Engineer: A phenylalanine in a loop near the start of the spore protease YyaC lies among side chains from both helices of an 89-residue minibinder. What surrounds it?

Target sequence: MNIGSFRLPFFEKETQNVMHQDLEASEIISNFLLTHIPIKTNIPLILVCIGTDRSTGDALGPLVGTKLEQIDIQNLQVFGTLDEPVHALNLEEKIQNIQKEYPTAFIIAVDACLGKSQNIGSITTGKGPSKPGAAMNKKLPAVGDLHIHGIVNLNGFMEFFVLQNTRLSLVMKMADVIAKSIKETDQKLSALKKANHL

Starting binder: GEEEKKFDLKIQILKALIMMQDVAKNYKRLAKEEGFSPEKIEKDMEEIIKRFVKYFRKGLKKRGLKLSPKQLKDVKKELRKIFRDILAQ

In silico complex, binder last:
Amino acid sequence: MNIGSFRLPFFEKETQNVMHQDLEASEIISNFLLTHIPIKTNIPLILVCIGTDRSTGDALGPLVGTKLEQIDIQNLQVFGTLDEPVHALNLEEKIQNIQKEYPTAFIIAVDACLGKSQNIGSITTGKGPSKPGAAMNKKLPAVGDLHIHGIVNLNGFMEFFVLQNTRLSLVMKMADVIAKSIKETDQKLSALKKANHL
Amino acid sequence: GEEEKKFDLKIQILKALIMMQDVAKNYKRLAKEEGFSPEKIEKDMEEIIKRFVKYFRKGLKKRGLKLSPKQLKDVKKELRKIFRDILAQ
């Protein structure tokens, strides 16, 4: 007898995509992250939340960072908040400073993206860096070993204007899901480290 | 080397056991909402574990790792224990 559409983790996938409204969204994201995060004694884990609050569409990253700053996470260090953003003007410097202080770091990048209408509100997680400004044809350094992208609005014409007109309520809900997934990842990492002391 | 592969395999097994907790919680919620019989729940659990192990082994192969027959038996036993423990909560 068939389980139907009951969802199972795929350990070999390089990307995954989930709507922020999905009741399992944070678990899907955190299990993807857990699958791909290396577990070694001297690898710092760093989350880089990219964006600014100058437009609602670009605020996703800083909102995630600010939400995580307000909770107790043990296994990851977070950069990029509303008060101390990591954005286009300081990105190169911030990444260079992180790499200097943490030369072996494993980096997860969080950024807002534009996409197709049917994908608005979805969160993509994947192997490989985020390329900030790629959708806006800017040349910025690639960031991260894994990426989390929230698709906040429609891509194509007048993308700067579209970012300014993105609904804050959507961005806030997506930030909640991403922050929850990072907290769940943190909890799972703690459990894994406890079990591995064997 | 050989020691690195043993460590990596242990880590991947531990990750899988942690992920099974989420799988079992999600199934428990579905089973409660749909009112599944004990017989269906048992059958579903075995099918879920079979499919989970299939995907897990594919992931291991991509990393150059393999479970021995004894390791496979032990992993399935632990997955069943986790699933049943969560169903009983």

Analyst: That is the target's F11, in a largely hydrophobic stretch running from M1. The site also takes in target helices bearing E24, E27 and L34, and K188 through N196. All structures and binding effects here come from a prediction model, and none from a laboratory test. Each trial is compared with the baseline, the best design so far.

Engineer: What does D22H do in the binder's first helix?

Analyst: It ranks lower. D22 forms a salt bridge with target K188 and a hydrogen bond with N31, though it sits near the like-charged E27. Histidine touches E27 and K188 but makes neither bond, which probably costs more than easing the repulsion saves.

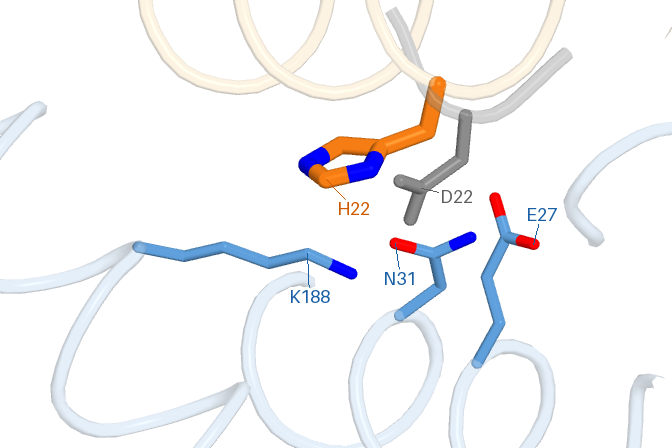
D22H beside target E27, N31 and K188, with the old side chain gray, the new one orange and target residues blue. The close-ups each come from a single predicted structure, whose polar contacts are dashed; the text follows the consensus of the predictions, so the two can differ.

Engineer: And G59D, in the second helix?

Analyst: Predicted affinity falls sharply. The glycine only grazes target F11 and E12, while aspartate presses against F11. A carboxylate beside an aromatic ring and near a glutamate is plausibly a poor fit.

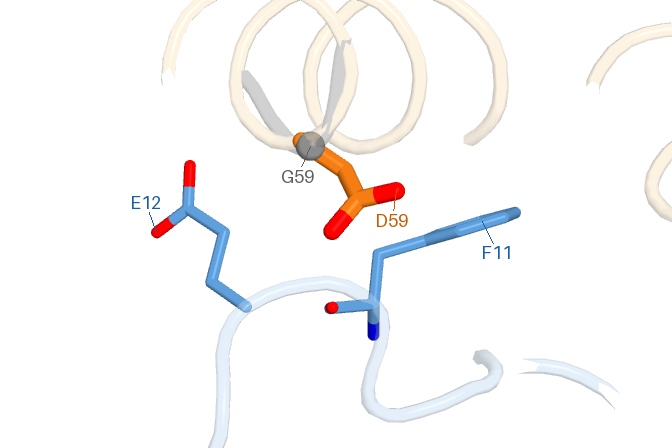
G59D with target F11 and E12.

Engineer: How does L30K fare in the first helix?

Analyst: The modelled interface improves, and this becomes the baseline. Leucine hardly reaches target F6. Lysine lies against M1 and F6 and forms a salt bridge with E24, so its hydrocarbon stem and charged tip both seem useful. Binder Y27 and E34 also gain contact with target M1.

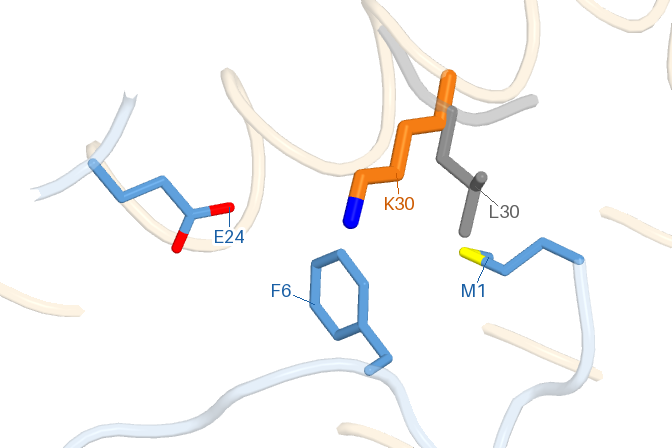
L30K with target M1, F6 and E24.

Engineer: What about E34D, a turn further along?

Analyst: Predicted affinity is essentially unchanged, so E34 stays. Glutamate rests against target M1 and hydrogen-bonds to its backbone, whereas the shorter aspartate scarcely reaches it. That bond appears dispensable.

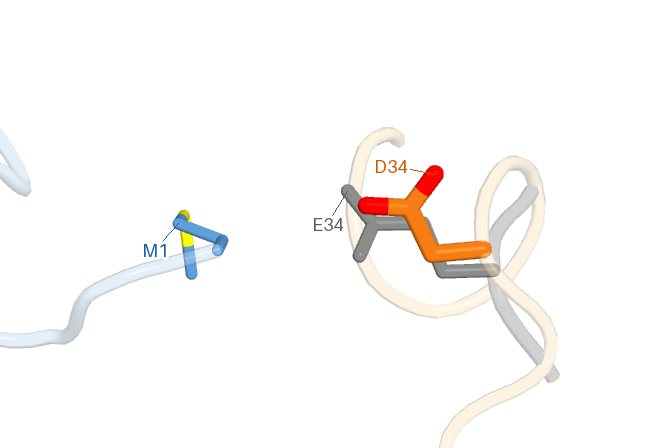
E34D with target M1.

Engineer: What happens with D8E and L17K together?

Analyst: The pair ranks about level with the baseline and is not kept. Neither first-helix position has a lasting target contact before or after, which may explain the indifference.

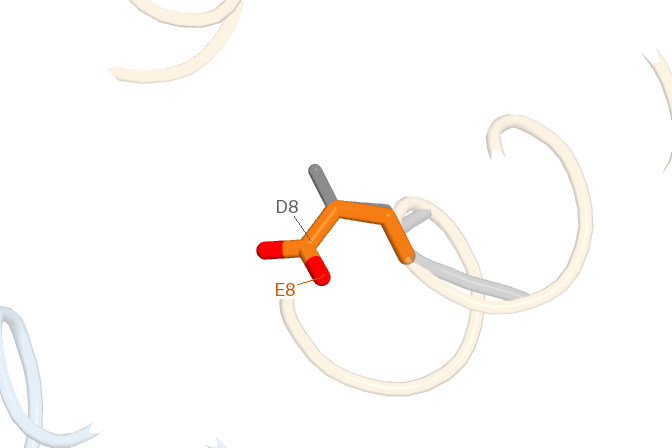
D8E, with no target residue close enough to draw.

Engineer: And I48M with F56I, both in the second helix?

Analyst: The modelled interface deteriorates badly. Methionine keeps the isoleucine's contacts with target I3 and F6 and adds L8. At binder position 56, isoleucine loses the phenylalanine's hold on target F11, and binder A16 loses that ring too. I suspect the loss around F11, but neither mutation is tried alone.

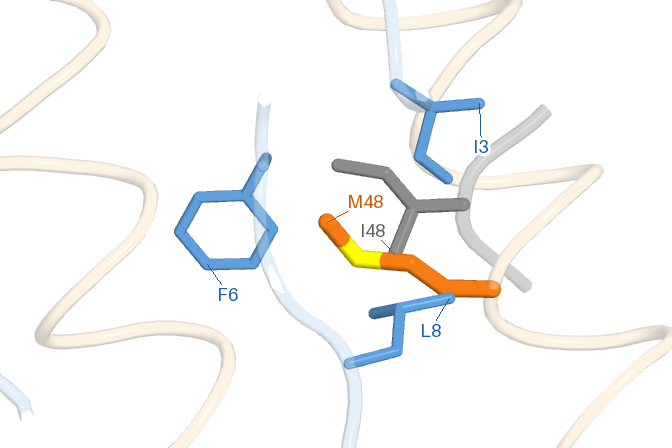
I48M with target I3, F6 and L8.

Engineer: What does I18Y bring to the first helix?

Analyst: It is computed to be strongly unfavorable. Binder I18 nestles against target K188, A191 and L192. With tyrosine, no reliable placement of the binder emerges, so there are no new contacts to read. The ring may be too bulky for that helix face.

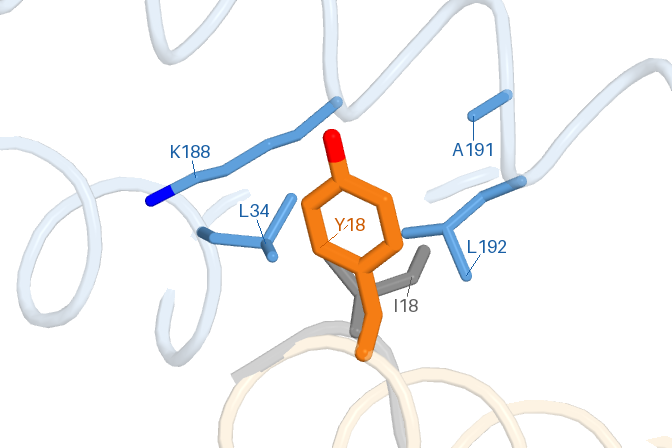
I18Y with target L34, K188, A191 and L192.

Engineer: How about L14M and F52P, one in each helix?

Analyst: Predicted affinity is far lower. Binder L14 sits against target A195 and N196, which methionine only brushes. Proline trades the phenylalanine's contacts with target P9 and F11 for L8. The binder shifts, and its K30 leaves target M1 and F6. Proline may distort the helix, though the blame cannot be divided.

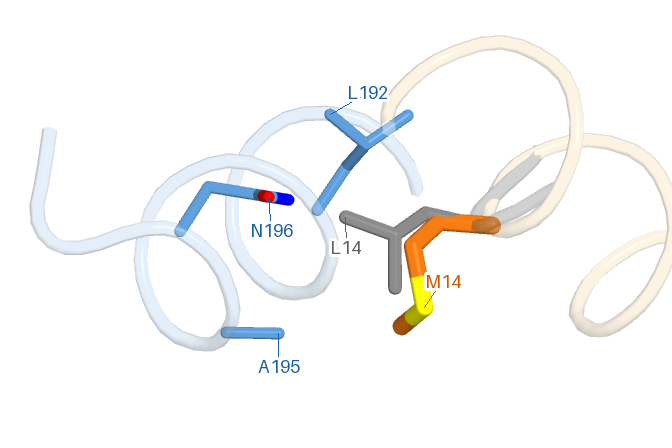
L14M with target L192, A195 and N196.

Engineer: Where does Y27K, in the first helix, land?

Analyst: It ranks far lower. The tyrosine spans target M1, I3 and F6, while lysine retains just F6. Binder K30 and E34 also lose contacts with target M1. The broad ring seems to hold the target's N-terminal residues together in a way a thin, charged chain cannot.

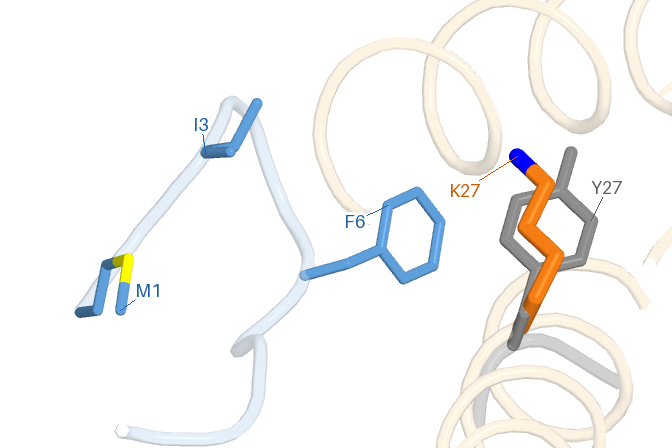
Y27K with target M1, I3 and F6.

Engineer: And I11A, early in that helix?

Analyst: Predicted affinity drops steeply. Isoleucine touches target I39 and N196, but alanine reaches only I39, and binder K10 loses its hydrogen bond to N196. A methyl group is probably too small to secure this end of the interface.

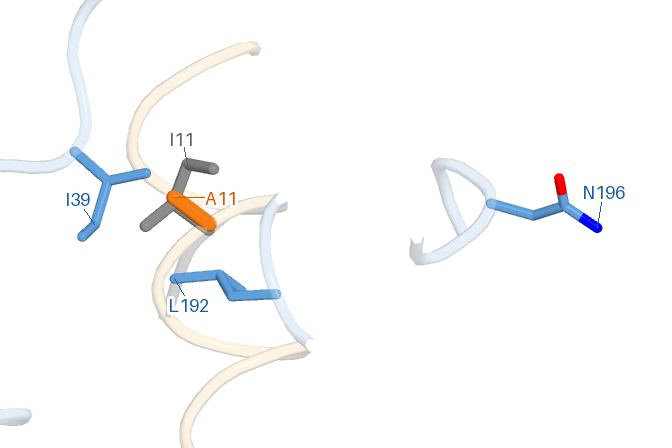
I11A with target I39, L192 and N196.

Engineer: What comes of I18V with F56L?

Analyst: The modelled interface holds roughly steady, and the baseline stands. Valine keeps target K188 and exchanges A191 and L192 for L34. Leucine preserves the contact with target F11 that isoleucine lost at binder position 56. Together, these smaller hydrophobic residues seem adequate.

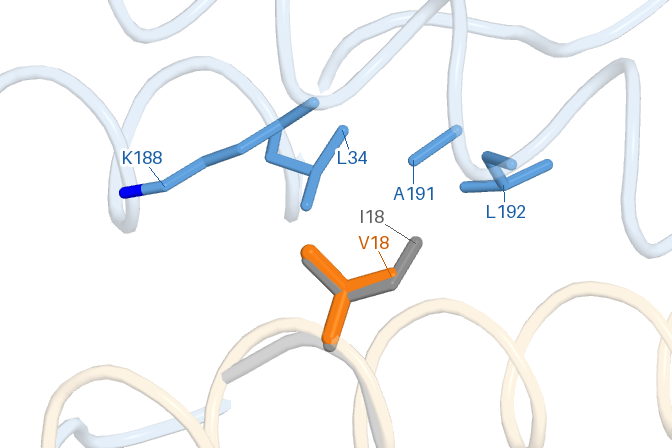
I18V with target L34, K188, A191 and L192.

Engineer: What is the result for K10P, in the first helix?

Analyst: It is computed to be highly unfavorable. The lysine hydrogen-bonds to target N196, and with proline the binder's position becomes uncertain. Proline lacks both that side-chain donor and the backbone hydrogen a helix uses, and either could matter.

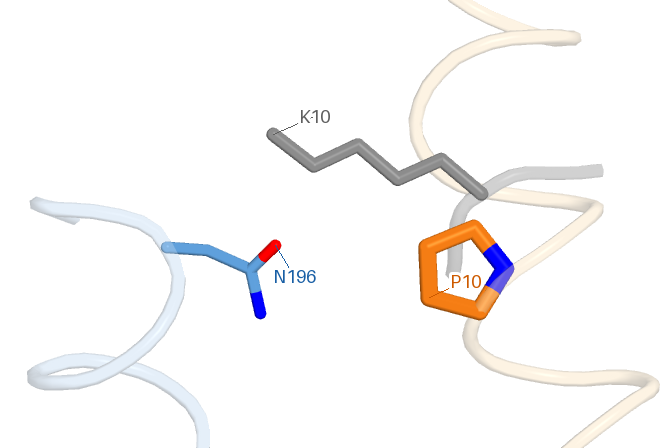
K10P with target N196.

Engineer: And F36Y, in the loop between the helices?

Analyst: Predicted affinity is lower. Phenylalanine leans on target M1, while tyrosine finds no stable partner. Binder Y27 and E34 lose contacts with M1 as well, and K30 with target F6. The added hydroxyl may unsettle this hydrophobic cluster.

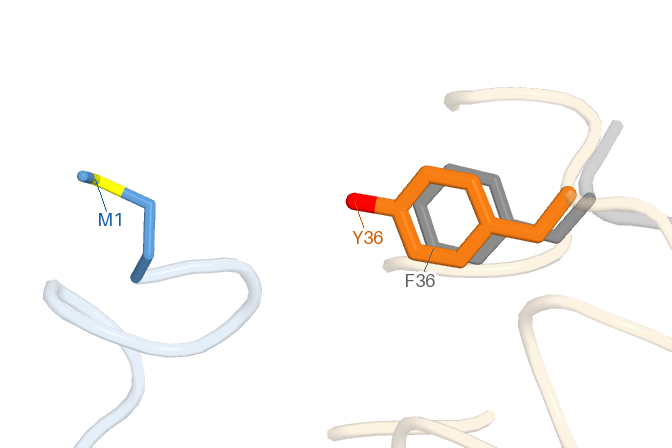
F36Y with target M1.

Engineer: Back in the first helix, what does I11P do?

Analyst: The design ranks much lower. Proline gives up target I39 and only skims L192 and N196, and binder K10 again loses its bond to N196. As with alanine, missing hydrophobic bulk is a likely cause, perhaps compounded by helix strain.

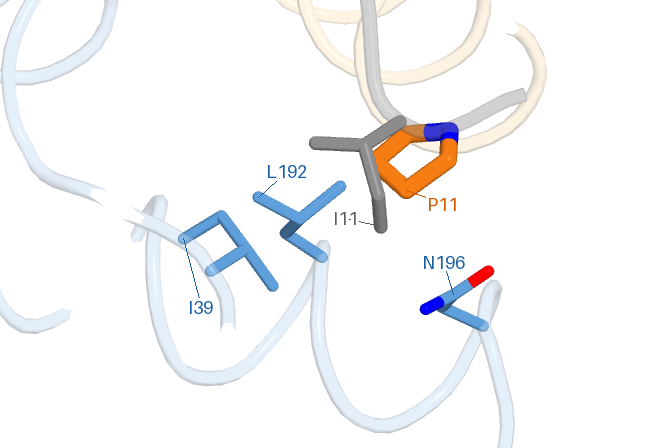
I11P with target I39, L192 and N196.

Engineer: How does Y55N turn out in the second helix?

Analyst: Predicted affinity rises, making this the new baseline. Tyrosine contacts target L8, F10 and F11. Asparagine lets go of L8, keeps both phenylalanines and hydrogen-bonds to the backbone of P9. Its short amide appears well placed for the loop's exposed backbone.

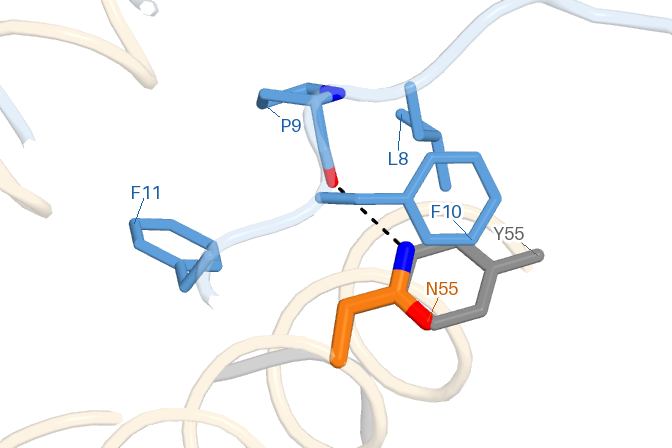
Y55N with target L8, P9, F10 and F11.

Engineer: And F52M, a turn earlier?

Analyst: The modelled interface deteriorates. Phenylalanine covers target P9 and F11, but methionine holds only F11. Binder M19 picks up target P9, while K30 loses its salt bridge to target E24. A flat ring probably suits the proline better than a flexible chain does.

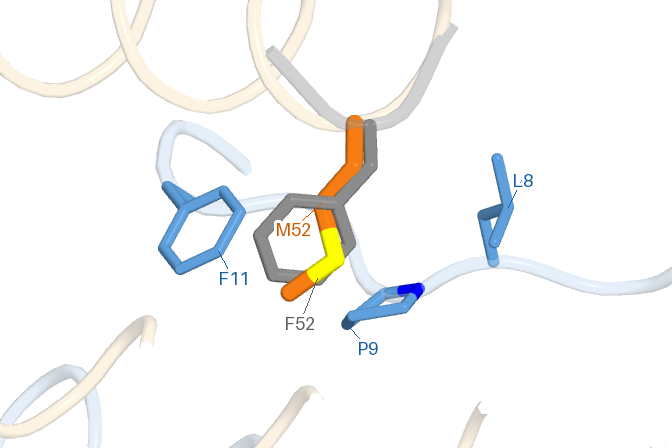
F52M with target L8, P9 and F11.

Engineer: What about Q21P in the first helix with F52Y in the second?

Analyst: The pair ranks higher, and both mutations enter the baseline. Binder position 21 stays clear of the target, and tyrosine keeps the phenylalanine's contacts with target P9 and F11. Binder M19 gains target P9, but it did so with F52M too. The contacts do not explain the gain, and neither mutation can take sole credit.

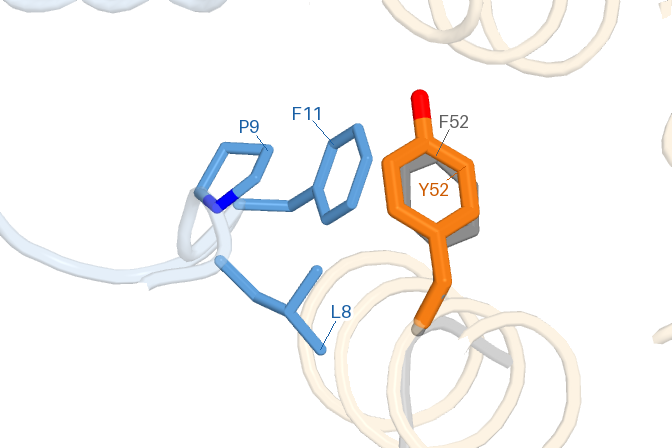
F52Y with target L8, P9 and F11.

Engineer: And I11D with N55Q?

Analyst: Predicted affinity falls a long way. Aspartate makes only glancing contact with target I39 and L192, and binder K10 loses its bond to target N196. Glutamine keeps target F10 and F11 but drops the backbone bond to P9. Either could hurt, and the earlier replacements of binder I11 make the aspartate a likely contributor.

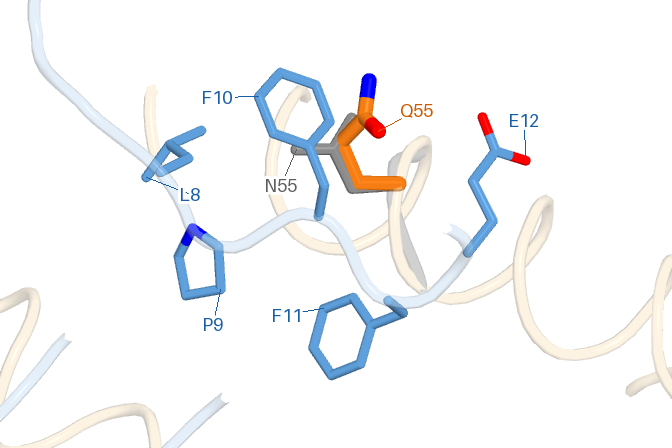
N55Q with target L8, P9, F10, F11 and E12.

Engineer: Which design is best overall?

Analyst: The one carrying Q21P, L30K, F52Y and Y55N. It ranks far higher than the start, and its interface is predicted with confidence.

Final binder: GEEEKKFDLKIQILKALIMMPDVAKNYKRKAKEEGFSPEKIEKDMEEIIKRYVKNFRKGLKKRGLKLSPKQLKDVKKELRKIFRDILAQ

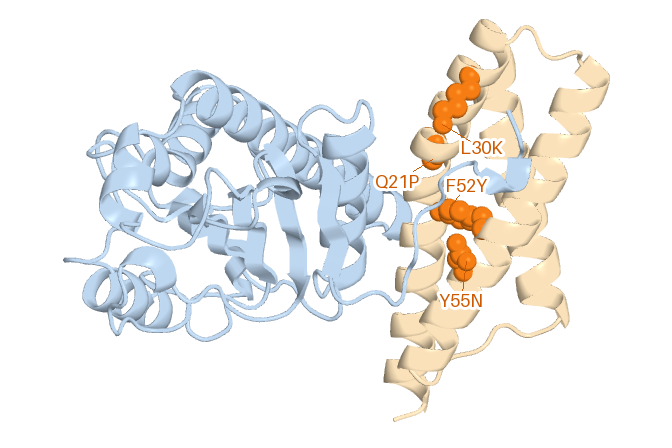
The final complex, with the target pale blue, the binder pale orange and side chains that differ from the start as orange spheres.

Engineer: So what does this target want from a binder?

Analyst: The predictions favor hydrophobic cover for its N-terminal stretch, with well-placed polar groups alongside. Around target P9 and F11, that means an aromatic ring at binder position 52, asparagine at 55 to reach the backbone, phenylalanine or possibly leucine at 56, and glycine over aspartate at 59. Around target M1, I3 and F6, they favor binder Y27 and F36, with K30 extending to target E24.

Against the target's helices, they favor isoleucine at binder position 11, a modest aliphatic residue at 18, and D22 paired with target K188 and N31. Binder K15, which bonds to the target backbone at L34, T35 and I37, is never varied.

They argue against shrinking binder I11, a bulky ring at 18, lysine at 27 and a hydroxyl at 36. Proline is best avoided at contact positions such as 10 and 11, although the best design carries one at 21, away from the target.